Client: The target is OHCU decarboxylase from Streptomyces canus: MGSPSSSTTRSGACSSTSPPDTSRAEQDRALCQAYAACYHWLEAGTPAHHGRGEYTIAQTAPAMGRPQVAAHHAPRYAELIAEHPDDFTDWDRAFATEVRARTAAATGTPDARELKARAQRLADRLADPHAREVVQDRLDRGPWFTREGQPDATGPTE

My starting minibinder is: RLFFLFESKDSKKKYRLLVGYLAFQYVDYLANGLSEEEKEKMIERFKEEAKDNGLTDEEIEEIIKEFL

The predicted pose of the binder on its target:
């Protein structure tokens, strides 16, 4: 059955990798698992793990149709890095920038392309090839922009 | 009473850290519709990361079996 939005051709490229048969219950479960990951890392981890928990929520939420959740969590990773810079690595800085870029793209803010280019530069500078491959794999996966690669900077139209 | 609820702090800490990694990988798998081959590659990278964090092969396999 159709989505709650009746303007069907608008931003139909939300995620080509989101399975069309993924139920609302499965989407809710995935988001709950992202919050559970964050919670476990809050209980046992370092500030770096706390930031990665925020990342997990922020990268999952747009894929599950909730980009506004990502807008809340993506900045928290950058905040933790600023507060505890010696607890984070360049890998964390690349991912924090990637998820801010992805959040900006999903919510249509105008700095998404600059943030993505910055995340790519941070990834290219990673010395560990395994770390670079992991970040590059994320950067290569969509969705990034509405079909034409243009973030909409006119603010909310919904 | 008759069961042991003993959990070492190290074991509980390792469990929480690795569940976070697995949950991240699993939601990534769900969000991207990855194939079984791609899932296996992710599991191998998870195993390498878990070993680098000091887990034994037995601990790693138990977490994977329980979560996936």
């Amino acid at each position: 059955m159709g989505s709650p939005s009746s303007s069907t051709t608008r931003s139909g490229a939300c995620s080509s990798t989101s399975p069309p048969d993924t139920s609302r219950a499965e989407q809710d479960r995935a988001l709950c698992q992202a919050y559970a990951a964050c919670y476990h890392w809050l209980e046992a981890g370092t500030p770096a793990h706390h930031g990665r928990g925020e990342y997990t929520i922020a990268q999952t939420a747009p894929a599950m149709g909730r980009p506004q959740v990502a807008a809340h969590h993506a900045p928290r990773y950058a905040e933790l890095i600023a507060e505890h810079p010696d607890d984070f690595t360049d890998w964390d800085r690349a991912f924090a920038t990637e998820v801010r870029a992805r959040t900006a793209a999903a919510t249509g803010t105008p700095d998404a392309r600059e943030l993505k280019a910055r995340a790519q530069r941070l990834a290219d500078r990673l010395a560990d090839p395994h770390a670079r491959e992991v970040v590059q794999d994320r950067l290569d996966r969509g969705p990034w922009f509405t079909r034409e690669g243009q973030p909409d900077a006119t603010g909310p139209t919904e | 009473r008759l069961f042991f609820l003993f959990e070492s702090k190290d074991s509980k800490k390792k469990y929480r850290l690795l569940v976070g990694y697995l949950a991240f990988q699993y939601v990534d798998y769900l969000a991207n519709g990855l194939s079984e081959e791609e899932k296996e590659k992710m599991i191998e990278r998870f195993k390498e990361e878990a070993k680098d964090n000091g887990l034994t092969d037995e601990e790693i396999e138990e977490i994977i079996k329980e979560f996936l």

Consultant: All structures and binding outcomes here come from computed models of the complex, not from measurements.

Client: The first round changes binder Arg16 to His and Gly20 to Ala. Arg16 hydrogen-bonds to target His40 and lies against Glu43 and Ala44; Gly20 grazes target Ala37 and Trp41. Is affinity expected to increase?

Consultant: No, a decrease is expected. No reliable pose emerges to show why, so the starting design remains the parent sequence.

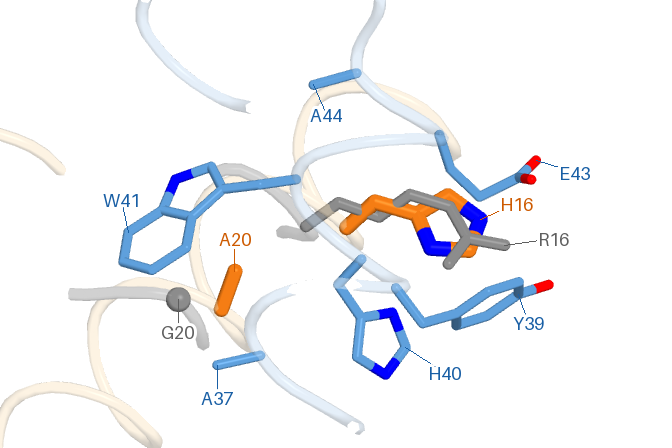
Arg16 to His and Gly20 to Ala near target His40 and Trp41, with old side chains gray, new ones orange and target residues blue. Here and below, any dashes link polar atoms that lie close in one sampled model; the text goes by what most predictions agree on, which may be fewer bonds.

Client: How do Arg16 to Val and Phe24 to Val affect predicted binding? Phe24 rests on target Tyr55 and Thr56.

Consultant: It becomes less favourable, and the placement is uncertain. Valine may be too short at either site, and its side chain cannot hydrogen-bond.

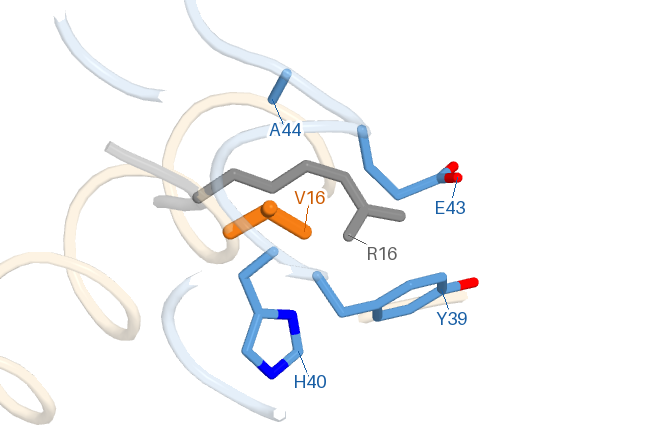
Arg16 to Val near target His40, Glu43 and Ala44.

Client: Lys13 touches target Ala44, while Glu48, on the binder's second helix, has no steady partner. Lys13 to Met with Glu48 to Lys would impair recognition. True?

Consultant: Not true; predicted recognition holds steady. The pose shifts, but Met13 still touches Ala44, suggesting that contact needs no charge. Neither replacement is kept.

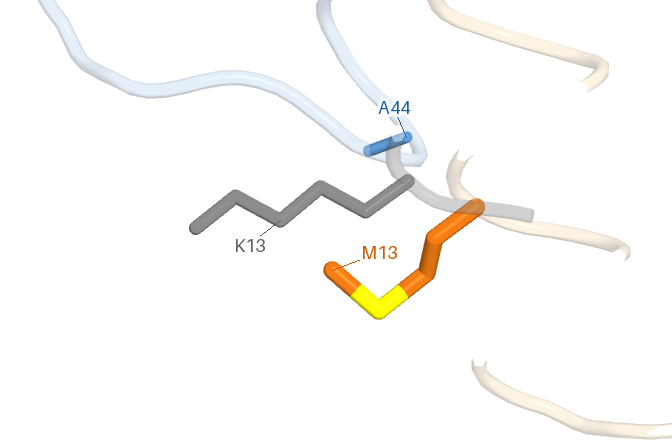
Lys13 to Met beside target Ala44.

Client: Rate Leu17 to Trp with Leu30 to Phe. Leu17 contacts target Ala44 and His49, its backbone hydrogen-bonding to Trp41; Leu30 brushes target Ala30 and Gln33.

Consultant: Negative for predicted affinity, most likely. No convincing complex forms, perhaps because one or both rings crowd the interface.

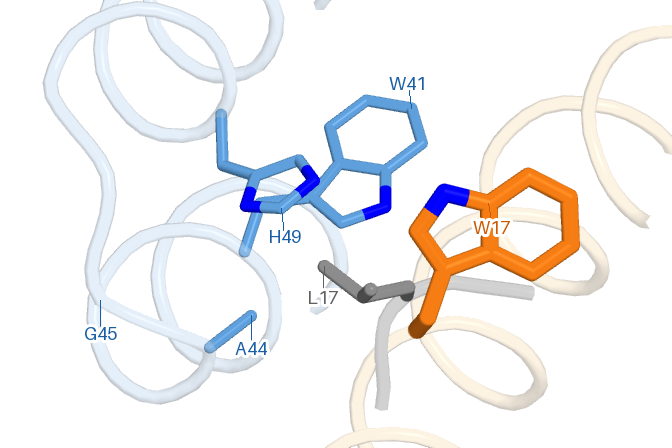
Leu17 to Trp near target Trp41, Ala44 and His49.

Client: Are Leu17 to Phe, Gly20 to Ala and Phe24 to Lys, all along that contact helix, favourable together?

Consultant: No, they are predicted to be unfavourable, with no dependable pose. Lysine's charge may sit badly near target Arg138, but any of the three could be responsible.

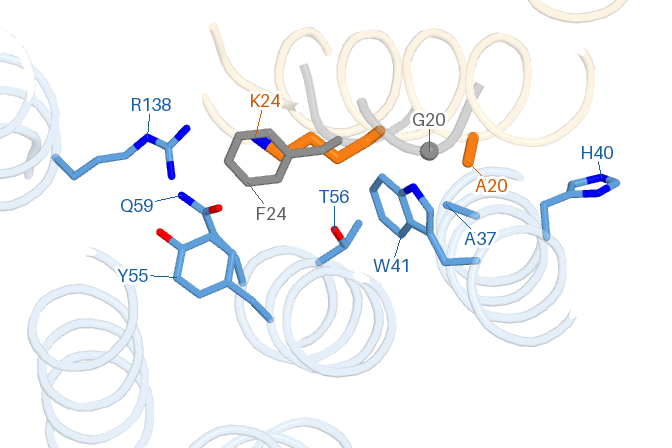
Phe24 to Lys and Gly20 to Ala near target Trp41, Tyr55 and Arg138.

Client: Tyr26 leans on target Gln33, and Leu34, in a binder loop, skims target Arg141. With Tyr26 to Arg and Leu34 to Phe, do we lose affinity?

Consultant: Yes, predicted affinity falls, and the binder has no clear placement. Losing tyrosine's flat packing surface may contribute.

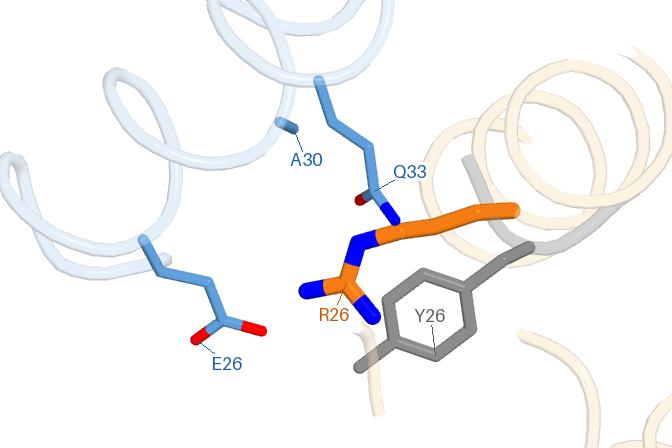
Tyr26 to Arg near target Gln33.

Client: Ala31 lightly touches target Ala63 and Met64. Should Gly20 to Met with Ala31 to Phe increase affinity?

Consultant: No, a decrease is expected, again without a trustworthy pose. Both add considerable bulk facing target helices, where room may be limited.

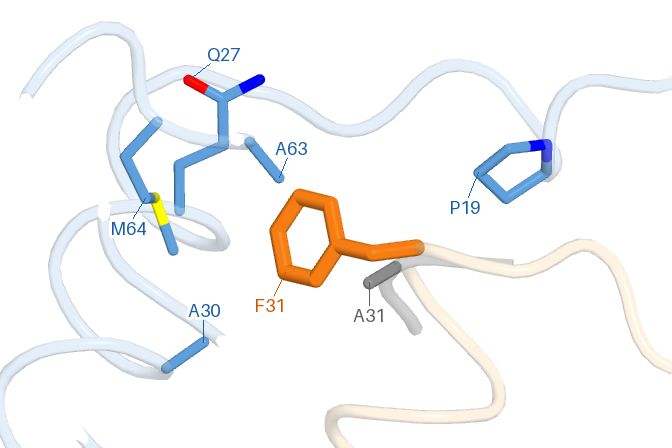
Ala31 to Phe near target Ala63 and Met64.

Client: How is modelled binding affected by Tyr29 to Ser and Leu34 to Asp? Tyr29 has no steady target contact, and Leu34 only skims Arg141.

Consultant: It becomes more favourable. Asp34 forms a salt bridge with target Arg141, while Ser29 stays out of contact. Charge pairing is the likely reason, though neither replacement is tested alone. Both enter the parent sequence.

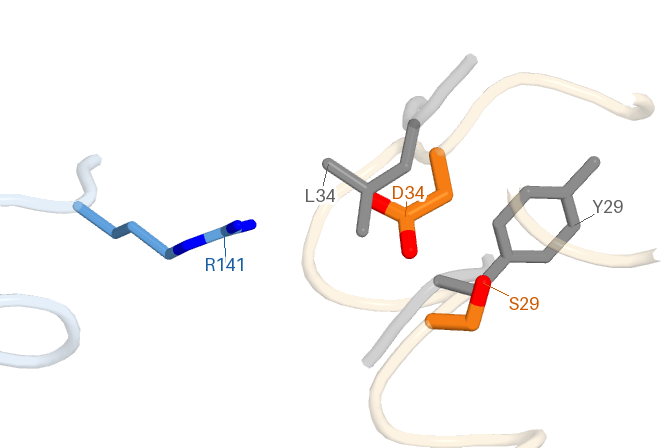
Leu34 to Asp and Tyr29 to Ser, with target Arg141.

Client: Phe3 grazes target His49 and Arg52; Phe24 now contacts target Trp41, Tyr55 and Thr56. Phe3 to Tyr with Phe24 to Met would impair recognition. True?

Consultant: Not true; predicted recognition is about level. Tyr3 has no steady contact, and Met24 retains Trp41 and Thr56, so a ring seems dispensable there. The parent sequence stands.

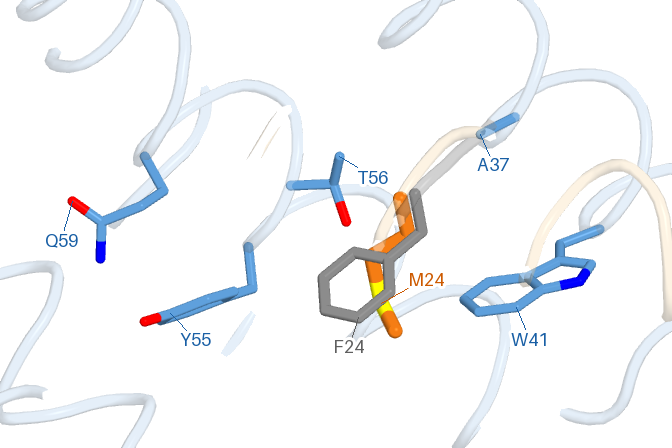
Phe24 to Met near target Trp41, Tyr55 and Thr56.

Client: Rate Ala31 to Val with Lys39 to Leu. Ala31 brushes target Gln59, Thr60, Ala63 and Met64; Lys39, on the binder's second helix, lacks a partner.

Consultant: Positive for predicted affinity, most likely, and both are kept. In a shifted pose, Val31 packs against Gln59, Thr60 and Ala63, and binder Asn32 gains a hydrogen bond to target Arg138. Leu39 makes no steady contact. Valine plausibly fills a shallow space that alanine leaves open.

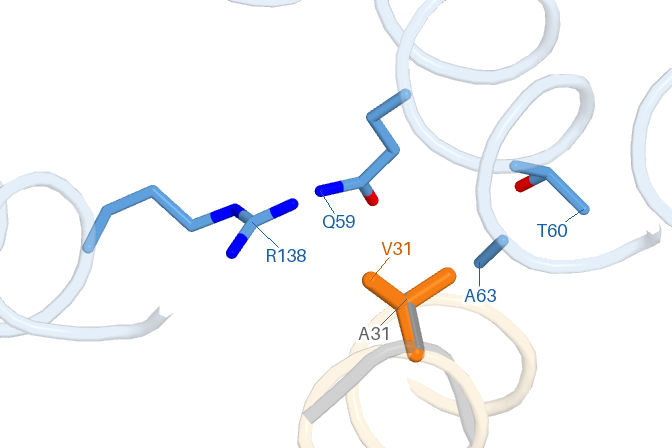
Ala31 to Val near target Gln59, Thr60 and Ala63, with the old binder overlaid on the new pose.

Client: Is Leu17 to Phe with Asp28 to Glu favourable? Leu17 has its original contacts, and Asp28 hydrogen-bonds to target Gln59.

Consultant: No, the prediction is unfavourable. Phe17 packs against target Trp41 and His49 instead of Ala44, and Glu28 loses Gln59. The pose moves, bringing binder Phe6 onto Ala44 and Tyr21 onto Trp41, but apparently that does not compensate.

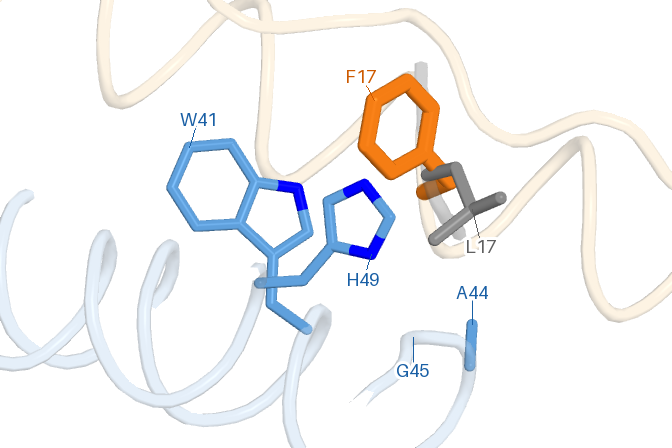
Leu17 to Phe near target Trp41, Ala44 and His49.

Client: With Leu17 to Lys, Glu38 to Leu and Arg45 to Ile, do we lose affinity? Only Leu17 steadily contacts the target.

Consultant: Yes, predicted affinity falls sharply, leaving no credible pose. Burying a charge beside target Trp41 and Ala44 could be costly, though the other replacements might disturb the binder's second helix.

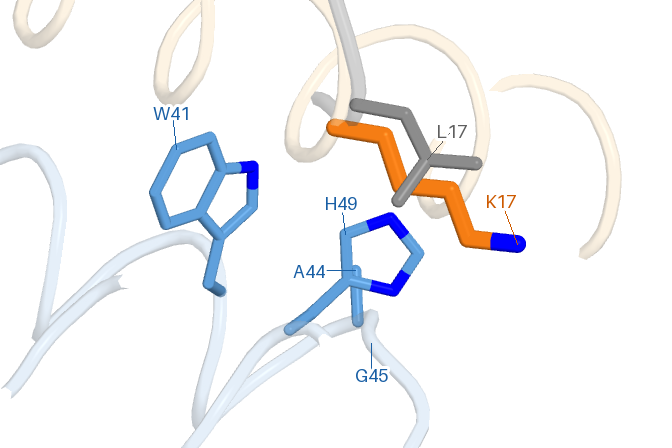
Leu17 to Lys near target Trp41 and Ala44.

Client: Should Tyr26 to Lys, Asn32 to Phe and Leu68 to Lys increase affinity? On the target, Tyr26 contacts Gln33, Asn32 hydrogen-bonds to Arg138 and touches Arg141, and Leu68's backbone bonds to Arg29.

Consultant: No, a decrease is expected. The pose shifts, and Phe32 meets target Gln59, Arg102, Arg138 and Arg141, bonding to the last through its backbone. However, the Arg138 and Arg29 bonds disappear and Lys26 scarcely reaches Gln33, losses that may outweigh the added packing.

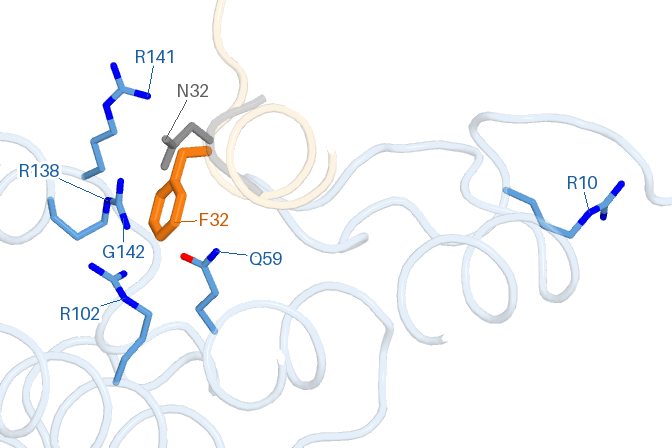
Asn32 to Phe near target Arg102, Arg138 and Arg141.

Client: How do Gly20 to Ala and Tyr21 to Thr affect predicted binding? Gly20 grazes target Ala37, His40 and Trp41; Tyr21 brushes Trp41.

Consultant: It becomes more favourable, and both join the parent sequence. Ala20 settles against Ala37 and Trp41, while Thr21 still brushes Trp41. Binder Leu17 loses its backbone bond, and Phe24 leaves target Tyr55. Alanine probably fills a small gap and steadies the helix; its earlier setbacks involved different accompanying replacements and another parent sequence.

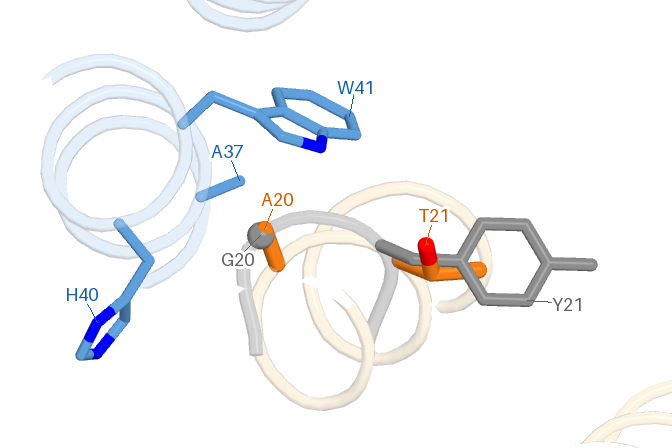
Gly20 to Ala and Tyr21 to Thr near target Ala37 and Trp41.

Client: Arg16 still bonds to target His40; Asp28 bonds to target Gln59 and forms a salt bridge with Arg138. Arg16 to His with Asp28 to Met would impair recognition. True?

Consultant: Not true; predicted recognition improves, and both are kept. His16 preserves arginine's contacts, and Met28 packs against Gln59. Binder Ala20 gains target His40, and Phe24 gains target Arg52. Closer packing may repay the lost salt bridge. Evidently histidine can suit this setting, despite the first round.

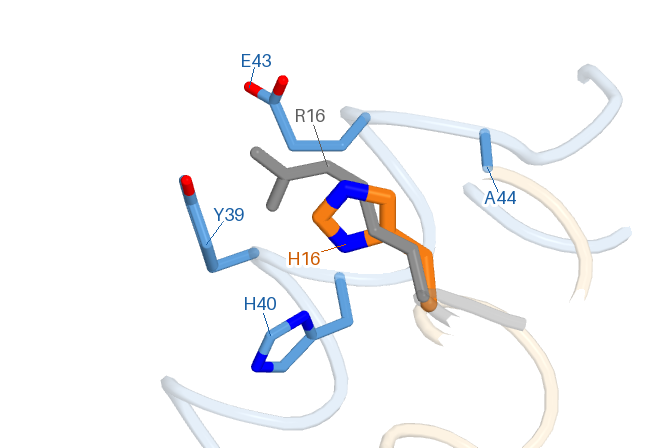
Arg16 to His near target His40, Glu43 and Ala44.

Client: Rate Lys13 to Trp with Val31 to Ala. Lys13 touches target Ala44, and Val31 sits against target Thr60 and Ala63.

Consultant: Negative for predicted affinity, most likely. The pose shifts and Trp13 adds target Glu43, but Ala31 only skims its surroundings. That fits valine being useful, without clearing tryptophan.

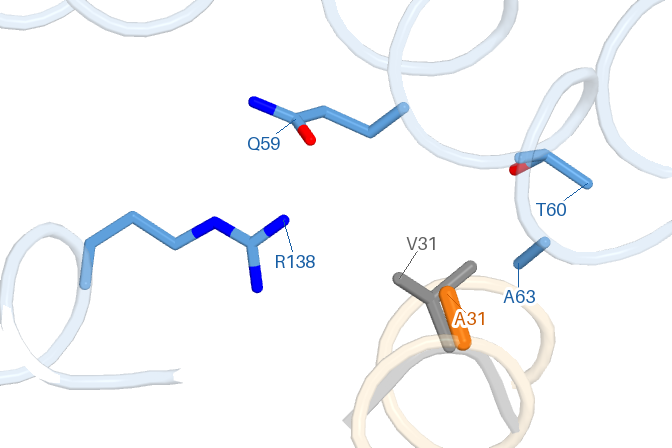
Val31 to Ala near target Thr60 and Ala63.

Client: Are Val19 to Arg, Phe24 to Gln and Leu68 to Val favourable? On the target, Val19 contacts His40, Phe24 contacts Trp41, Arg52 and Thr56, and Leu68's backbone bonds to Arg29.

Consultant: Yes, the prediction is favourable, and all three are kept. Arg19 and Gln24 retain those partners, Val68 merely grazes Arg29, and binder Phe67 gains packing against target Gln33. Glutamine may suit its partly polar surroundings, but the contacts do not single out a cause.

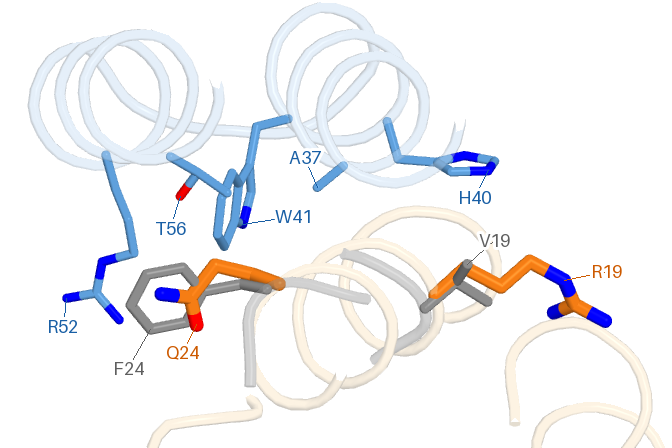
Phe24 to Gln and Val19 to Arg near target His40, Trp41, Arg52 and Thr56.

Client: Which design ranks best overall?

Consultant: That one, with a confidently modelled interface and far better predicted binding than the start: RLFFLFESKDSKKKYHLLRATLAQQYVMSLVNGDSEEELEKMIERFKEEAKDNGLTDEEIEEIIKEFV

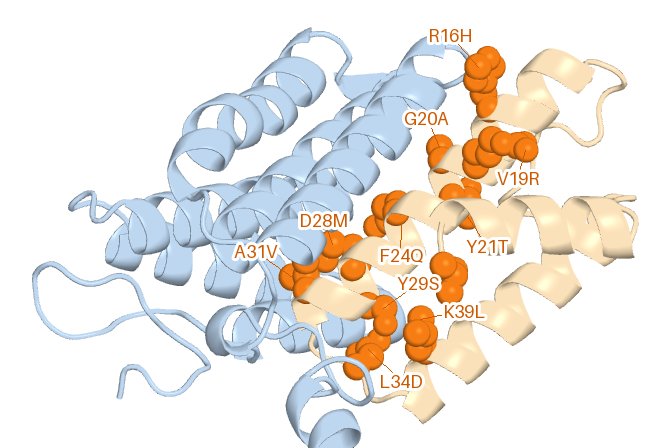
The final complex, target pale blue and binder pale orange, with side chains differing from the start as orange spheres.

Client: What does this target want from a binder?

Consultant: The predictions favour one main helix lying across the target's helices. At one end, binder His16 hydrogen-bonds to target His40, with Arg19 alongside, while Lys13 and Leu17 cover target Ala44. Centrally, alanines at binder positions 20 and 23 fit against target Ala37, and position 24 accepts a fairly long, uncharged side chain against target Trp41 and Thr56.

Further along, binder Tyr26 and Phe67 pack against target Gln33, while nonpolar Val27, Met28 and Val31 cover the stretch around target Gln59, Thr60 and Ala63. Target Arg138 and Arg141 suit a polar partner such as binder Asn32. Asp34 is retained, though its salt bridge is not evident in the final model.

The predictions argue against rings or lysine at binder position 17, bulk at 20, positive charge at 26, and either phenylalanine or a return to alanine at 31. Every round combines replacements, so these preferences remain inferences.